Antibody variants against rice cysteine proteinase inhibitor 10

The target was cysteine proteinase inhibitor 10 from Oryza sativa subsp. indica: DEASPSNAAAPAAPVLVGGRTEIRDVGSNKAVQSLGRFAVAEHNRRLRHGGSGGPADPVPVKLAFARVVEAQKQVVSGVAYYLKVAASARDPRGGAAAGGDRVFDAVVVVKAWLKSKELVSFTPASSTK

The starting Fv, with heavy (HC) and light (LC) chains each numbered sequentially: VH: QVQLQESGPGLVKPSETLSLTCTVSGFTDKNFLGHWVRQAPGKGLEWLGVINSEGETRYNTPFTSRLTISVDTSKNQFSLKLSSVTAADTAVYYCARQGKSNQIHWGQGTLVTVSS VL: EIVLTQSPDFQSVTPKEKVTITCRASQSIILLLHWYQQKPDQSPKLLIKHAKRLQSGIPSRFSGSGSGTDFTLTINSLEAEDAATYYCQQTFQKPYTFGQGTKLEIK

Modelled complex:
Amino acid sequence: DEASPSNAAAPAAPVLVGGRTEIRDVGSNKAVQSLGRFAVAEHNRRLRHGGSGGPADPVPVKLAFARVVEAQKQVVSGVAYYLKVAASARDPRGGAAAGGDRVFDAVVVVKAWLKSKELVSFTPASSTK
Amino acid sequence: QVQLQESGPGLVKPSETLSLTCTVSGFTDKNFLGHWVRQAPGKGLEWLGVINSEGETRYNTPFTSRLTISVDTSKNQFSLKLSSVTAADTAVYYCARQGKSNQIHWGQGTLVTVSS
Amino acid sequence: EIVLTQSPDFQSVTPKEKVTITCRASQSIILLLHWYQQKPDQSPKLLIKHAKRLQSGIPSRFSGSGSGTDFTLTINSLEAEDAATYYCQQTFQKPYTFGQGTKLEIK
């Protein structure tokens, strides 16, 4: 065990795998905002290099990061962060697209043990409630 | 280009310790995961365990009492020792390296036969 | 531990046809599922990471889909060089288990 009983053993209950927990106060959470910025930067990098996540990229435009508006985390081998990222399309005539920011769903896996982070997916946010 | 080479004895007697070394060349970053995976003849892939560049390990549960993985960053090597071997441990052993960019490179594998 | 079950175990396939291989996880692994190809006497080769991301240098006839518990590897217009055994692997939690494999042979 990497820590005192307060890590994996602090809860008497078993550690839940697959459960998501909400991260509160996202707007002032510098680490979460940094992950959102990383997600957008990585998305843009993959479009430039043609390294998108499949045969058709669901977001085929470069974006300007605005903020993370919601976030959840999940213990995996590392931590998976589920981010709702506000961002706007780059528009040569006006910077951000007309209509302002749109929301995207990003999944970022952080492996503190490897000192790495990786964008797993980046898609338009679900319109379902 | 990153290259990995497994080395060690190809024949090990039952009850003894299987010892292999993975030597990495052509790429040296400070942060990585080194994996060991084996494949018994005619069977599928079995993940054995992993070590990070700081020496922290995680092992597949059936092997926790017999498996030791270690790293020597000065030689760009990580190693496997599997104690108390039986014929069931006969397999091709692969090393694999996952770097910070999450690229993974595999060695070519080395057959280890456990026999009297 | 998480069990990955592939289907089919074996398939004999005519060149130029579409091939579909499935992998079912015993619990949700979100998108942390990867596909490997292993040709005879060679080490495994990563084809697709995170269910859908085709790796550099892999032909575009390979694609992946799925999330959660059900995943699919598709080979559009099979070529003779695609004869191999295919494995899925999860990295959702340790141990990083593999599926049992799907062997493709050319008719």

Every structure, and every gain, loss or tie described here, was computed rather than measured.

Given HC Q98E with LC L32F/R53N, the first design was expected to surpass the start in binding. HC E98, in CDR-H3, formed a salt bridge with target K111, which glutamine had only grazed. LC N53 replaced a positive charge near target R46 with a hydrogen bond to the target V120 backbone, while LC F32 kept target V76 and V109 but lost V120. Better charge matching plausibly helped, though no edit was isolated. This design became the reference, the basis for further edits and comparisons.

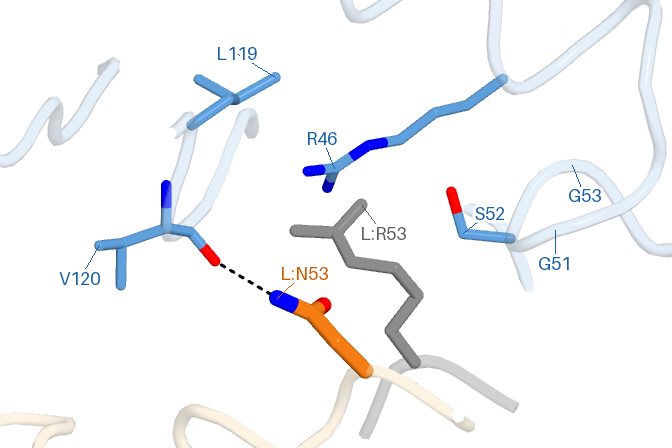
LC R53N near target R46 and V120, with the old side chain gray, the new one orange and target residues blue. Each close-up shows one of several predicted models, with close polar atoms joined by dashes; only those that persist from model to model count as bonds in the text.

HC G99F/K100L with LC Y96N gave predicted affinity on a par with the reference. HC F99 hardly reached target L114 despite its added bulk, HC L100 rested against target S116, and LC N96 gave up the tyrosine's hydrogen bond to target S77. The edits were not kept.

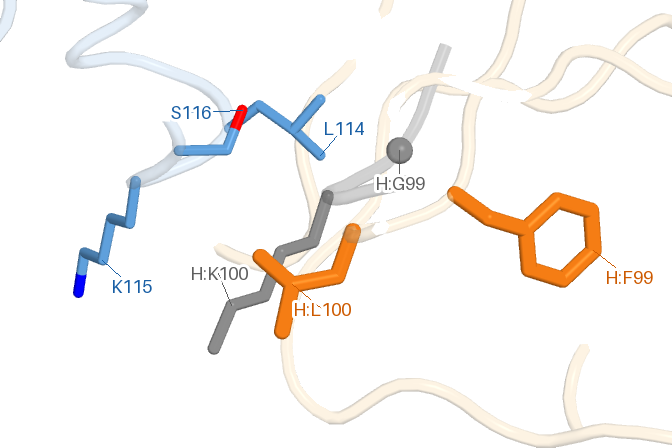
HC G99F/K100L beside target L114, K115 and S116.

Once HC N31Y and LC Q55L/T91N were introduced, modelled binding stayed about as before. HC Y31 spread from target L114 onto W113 and K115, while LC L55 made no lasting contact. Target S77 gained a hydrogen bond from LC N91 but lost one from LC Y96. The reference stood.

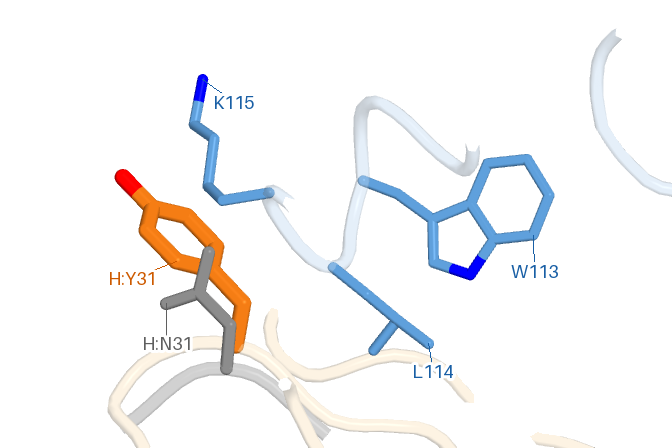
HC N31Y beside target W113, L114 and K115.

Per the model, HC N102Y probably impaired recognition severely. This CDR-H3 asparagine had hydrogen-bonded to target S116 and the K117 backbone while lying against E118. With tyrosine, the antibody could not be placed reliably, so the edit was dropped. The long phenolic side chain may not have fitted so close to the target strand.

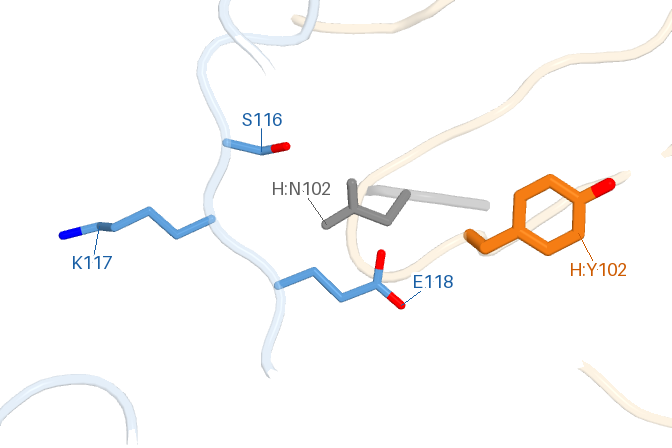
HC N102Y with target S116, K117 and E118.

HC N102Y with LC Q93L/Y96T was flagged for a large predicted affinity loss. Again no dependable complex emerged, and the design was discarded. Since HC N102Y had done this alone, the result said little about the two CDR-L3 edits.

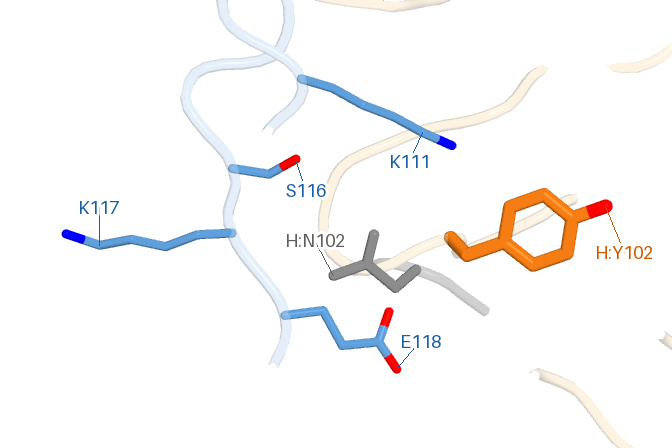
HC N102Y with target K111 and S116 through E118.

With HC N31D/E98Q/Q103D, binding was predicted to be poorer. HC D31 gained a salt bridge to target K115, but HC Q98 gave up the one to target K111, and HC D103 found no steady partner. Together with the first design, this suggested that an acid facing target K111 mattered more than added negative charge elsewhere. The reference was retained.

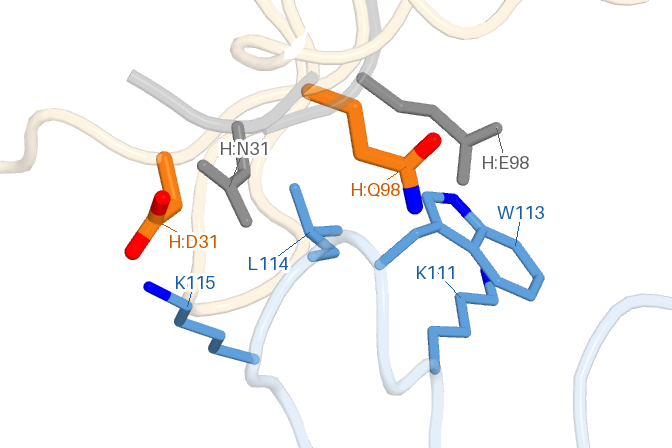
HC N31D/E98Q among target K111, W113, L114 and K115.

Given LC K94Y, the design was expected to bind better than the reference. The CDR-L3 lysine had only brushed target E2 and S77, whereas tyrosine lay against target S77 and W113. The antibody shifted, and LC T91 gained a backbone hydrogen bond to target S77. A ring probably offered this loop a firmer surface than flexible lysine had. This became the reference.

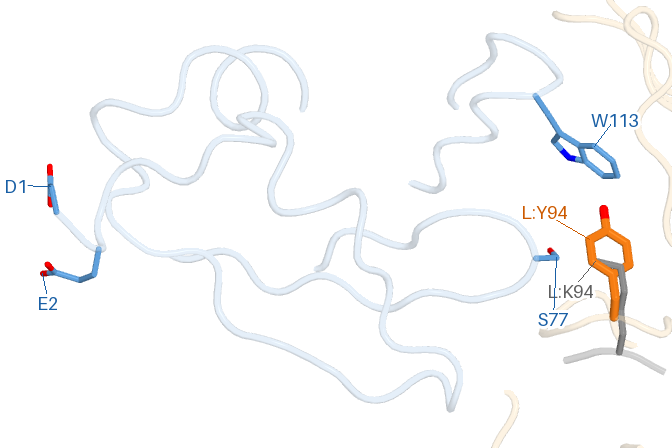
LC K94Y with target E2, S77 and W113.

Once HC L33E/E56K and LC N53R were made, the binder was predicted to hold the target more tightly. HC E33, in CDR-H1, exchanged nonpolar contact with target W113 and L114 for a hydrogen bond to W113, whose ring nitrogen is a donor. HC K56 lost contact with that tryptophan. The restored LC R53 again approached target R46 but also formed a salt bridge with target E118, perhaps offsetting the repulsion. All three edits entered the new reference, their separate contributions unknown.

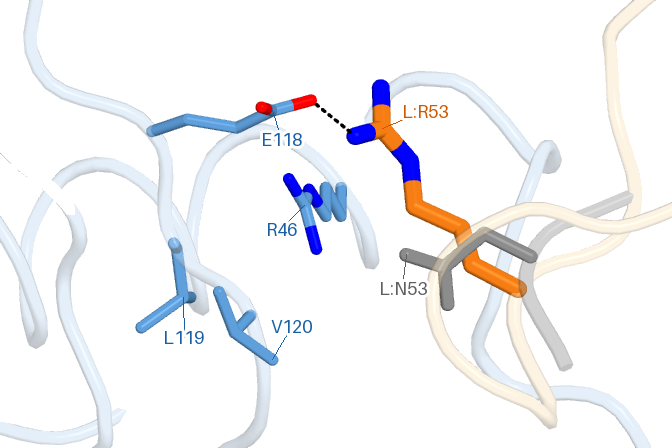
LC N53R near target R46, E118 and V120.

Per the model, HC R58M probably left recognition intact. In CDR-H2, methionine settled against target A12 and L16, where arginine had only skimmed A12, but LC Y96 lost its hydrogen bond to target S77. The added nonpolar contact brought no net benefit, and the edit was set aside.

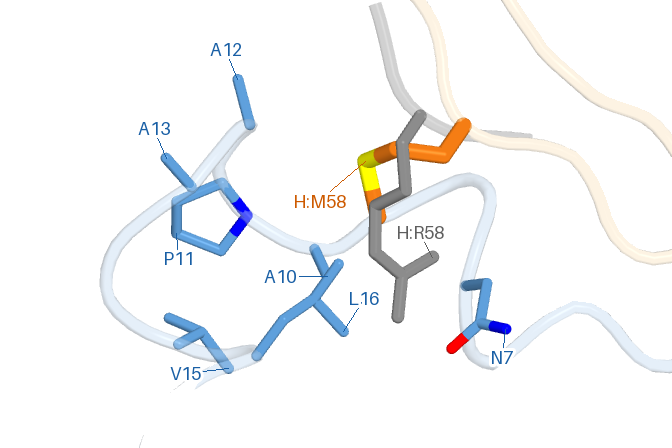
HC R58M near target P11, A12 and L16.

HC S53N with LC H50Y/F92Y registered as making little difference to predicted affinity. The new tyrosines hydrogen-bonded to target E118 and Q74, respectively, but LC Y92 lacked the earlier backbone bond to target S77. HC N53 stayed at the fringe of target W113. New hydrogen bonds may merely have repaid the cost of displacing water. The reference did not change.

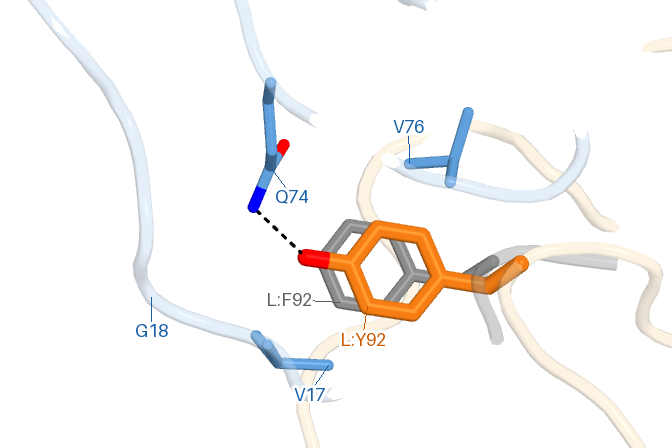
LC F92Y beside target V17, Q74 and V76.

With HC N31Q/R58I/N102D in place, computed binding was poorer. HC Q31 lost a hydrogen bond to the target W113 backbone, and HC I58 met target P11. HC D102 gained a salt bridge to target R46, but lost the bond to target S116 and sat near the target acids E42 and E118. Repulsion was a plausible cause, though not isolated, and the design was dropped.

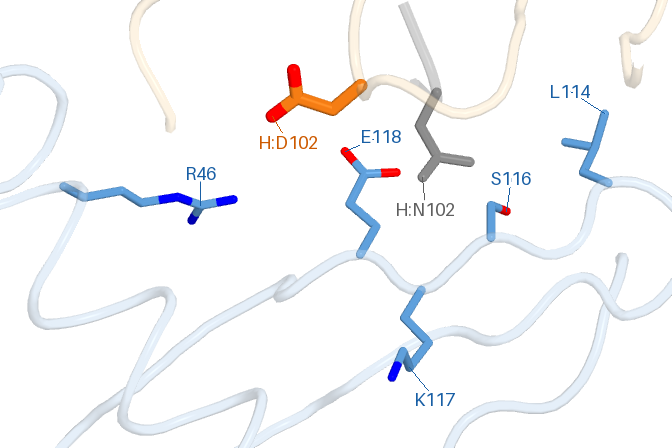
HC N102D with target R46, S116 and E118.

Given LC H50F, the design was expected to roughly equal the reference in binding. Phenylalanine covered target E118 and V120 as histidine had, suggesting that this CDR-L2 site accepted different rings. Histidine was retained.

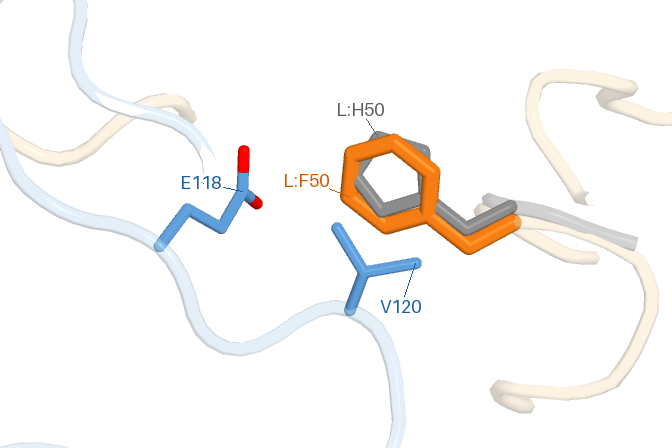
LC H50F against target E118 and V120.

HC R58L with LC Q93L/Y96T led to a predicted affinity loss. HC L58 had no stable partner, LC L93 moved from target V17 to V76, and LC T96 lost both packing and hydrogen bonding with target S77. Yet the earlier design containing LC Y96N had lost these too and still tied, so that loss alone did not explain the result. None of the edits was kept.

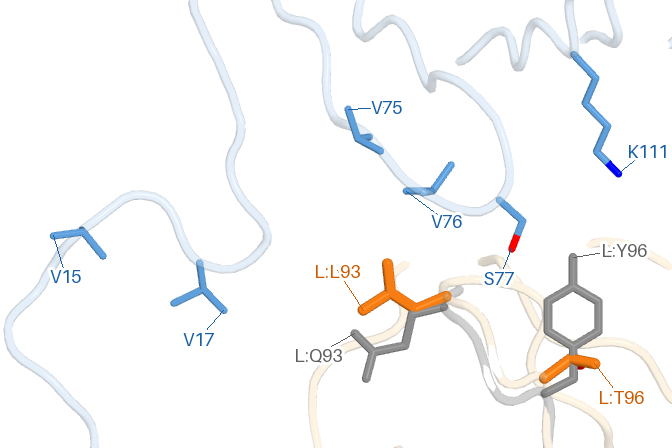
LC Q93L/Y96T near target V17, V76 and S77.

Once HC G99S/K100S/N102H was introduced, predicted binding remained much the same. HC S99 scarcely reached target L114, and HC S100 made a backbone hydrogen bond to target S116. HC H102 preserved the bond to target S116 and added one to the target K117 backbone, so a compact polar ring apparently could stand in for asparagine. The reference stayed.

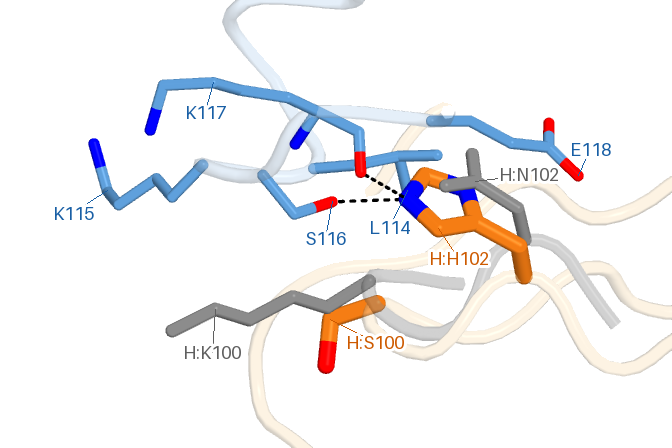
HC K100S/N102H along target L114 through E118.

Per the model, LC I30D probably left recognition unchanged. In CDR-L1, aspartate kept isoleucine's contact with target Y82, adding a hydrogen bond to it and a salt bridge to target R20. Packing lost elsewhere, at target V17 and W113, may have cancelled these gains. The edit was not carried forward.

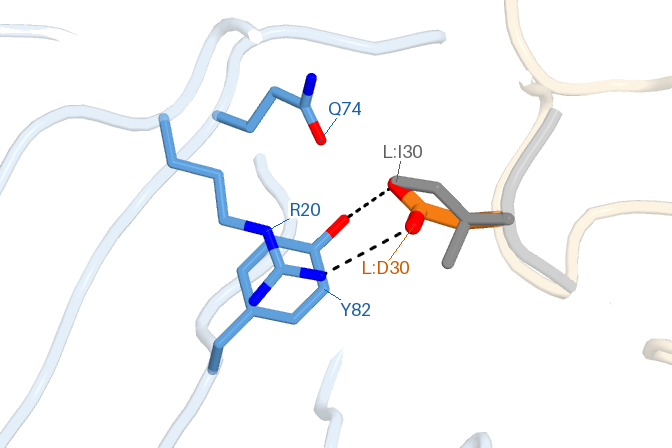
LC I30D with target R20, Q74 and Y82.

HC N31Y/R58E with LC Y94F came out as about neutral for predicted affinity. HC Y31 stayed against target L114 and K115 but lost the bond to the target W113 backbone, and HC E58 made no persistent contact. LC F94 met target S77 as tyrosine had, suggesting that the ring mattered more than its hydroxyl. These edits were also left out.

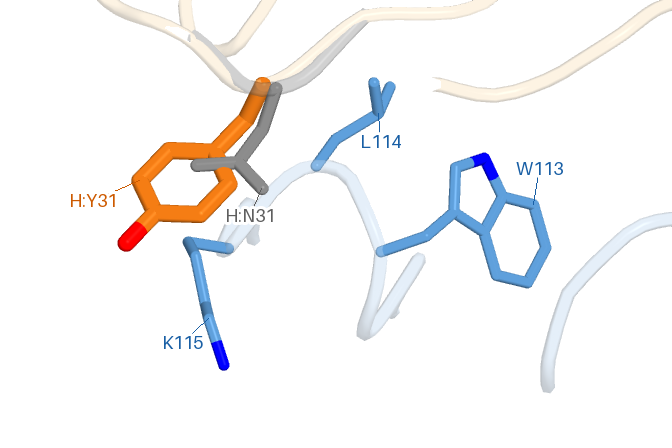
HC N31Y next to target W113, L114 and K115.

The best design overall was the eighth, which differed from the start by HC L33E/E56K/Q98E and LC L32F/K94Y and was predicted to bind far better: VH: QVQLQESGPGLVKPSETLSLTCTVSGFTDKNFEGHWVRQAPGKGLEWLGVINSEGKTRYNTPFTSRLTISVDTSKNQFSLKLSSVTAADTAVYYCAREGKSNQIHWGQGTLVTVSS VL: EIVLTQSPDFQSVTPKEKVTITCRASQSIILFLHWYQQKPDQSPKLLIKHAKRLQSGIPSRFSGSGSGTDFTLTINSLEAEDAATYYCQQTFQYPYTFGQGTKLEIK

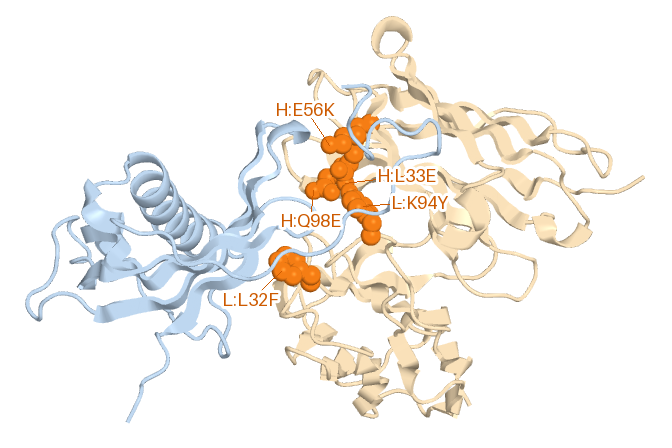
The whole final complex, with the target pale blue, the binder pale orange and side chains that differ from the start as orange spheres.

The predictions favored a binder that engaged both the target stretch from V109 to V120 and the target loop at V76 and S77. On the heavy chain, that meant an acid at HC 98 facing target K111, hydrogen-bonding groups at HC 31 and 33 for target W113, and a compact, neutral polar residue at HC 102 for target S116. On the light chain, it meant rings at LC 92, 94 and 96 around target S77, nonpolar or aromatic side chains at LC 31, 32 and 50 over target V109 and V120, and positive charges at LC 49 and 53 beside target E118. The benefit of tyrosine at LC 94 was shown in isolation, whereas most other preferences were inferred from grouped edits or contacts.

The predictions argued most strongly against tyrosine at HC 102, and more tentatively against aspartate there or removing the acid at HC 98. Extra contacts at HC 58 or LC 30, accompanied by losses elsewhere, brought no predicted advantage.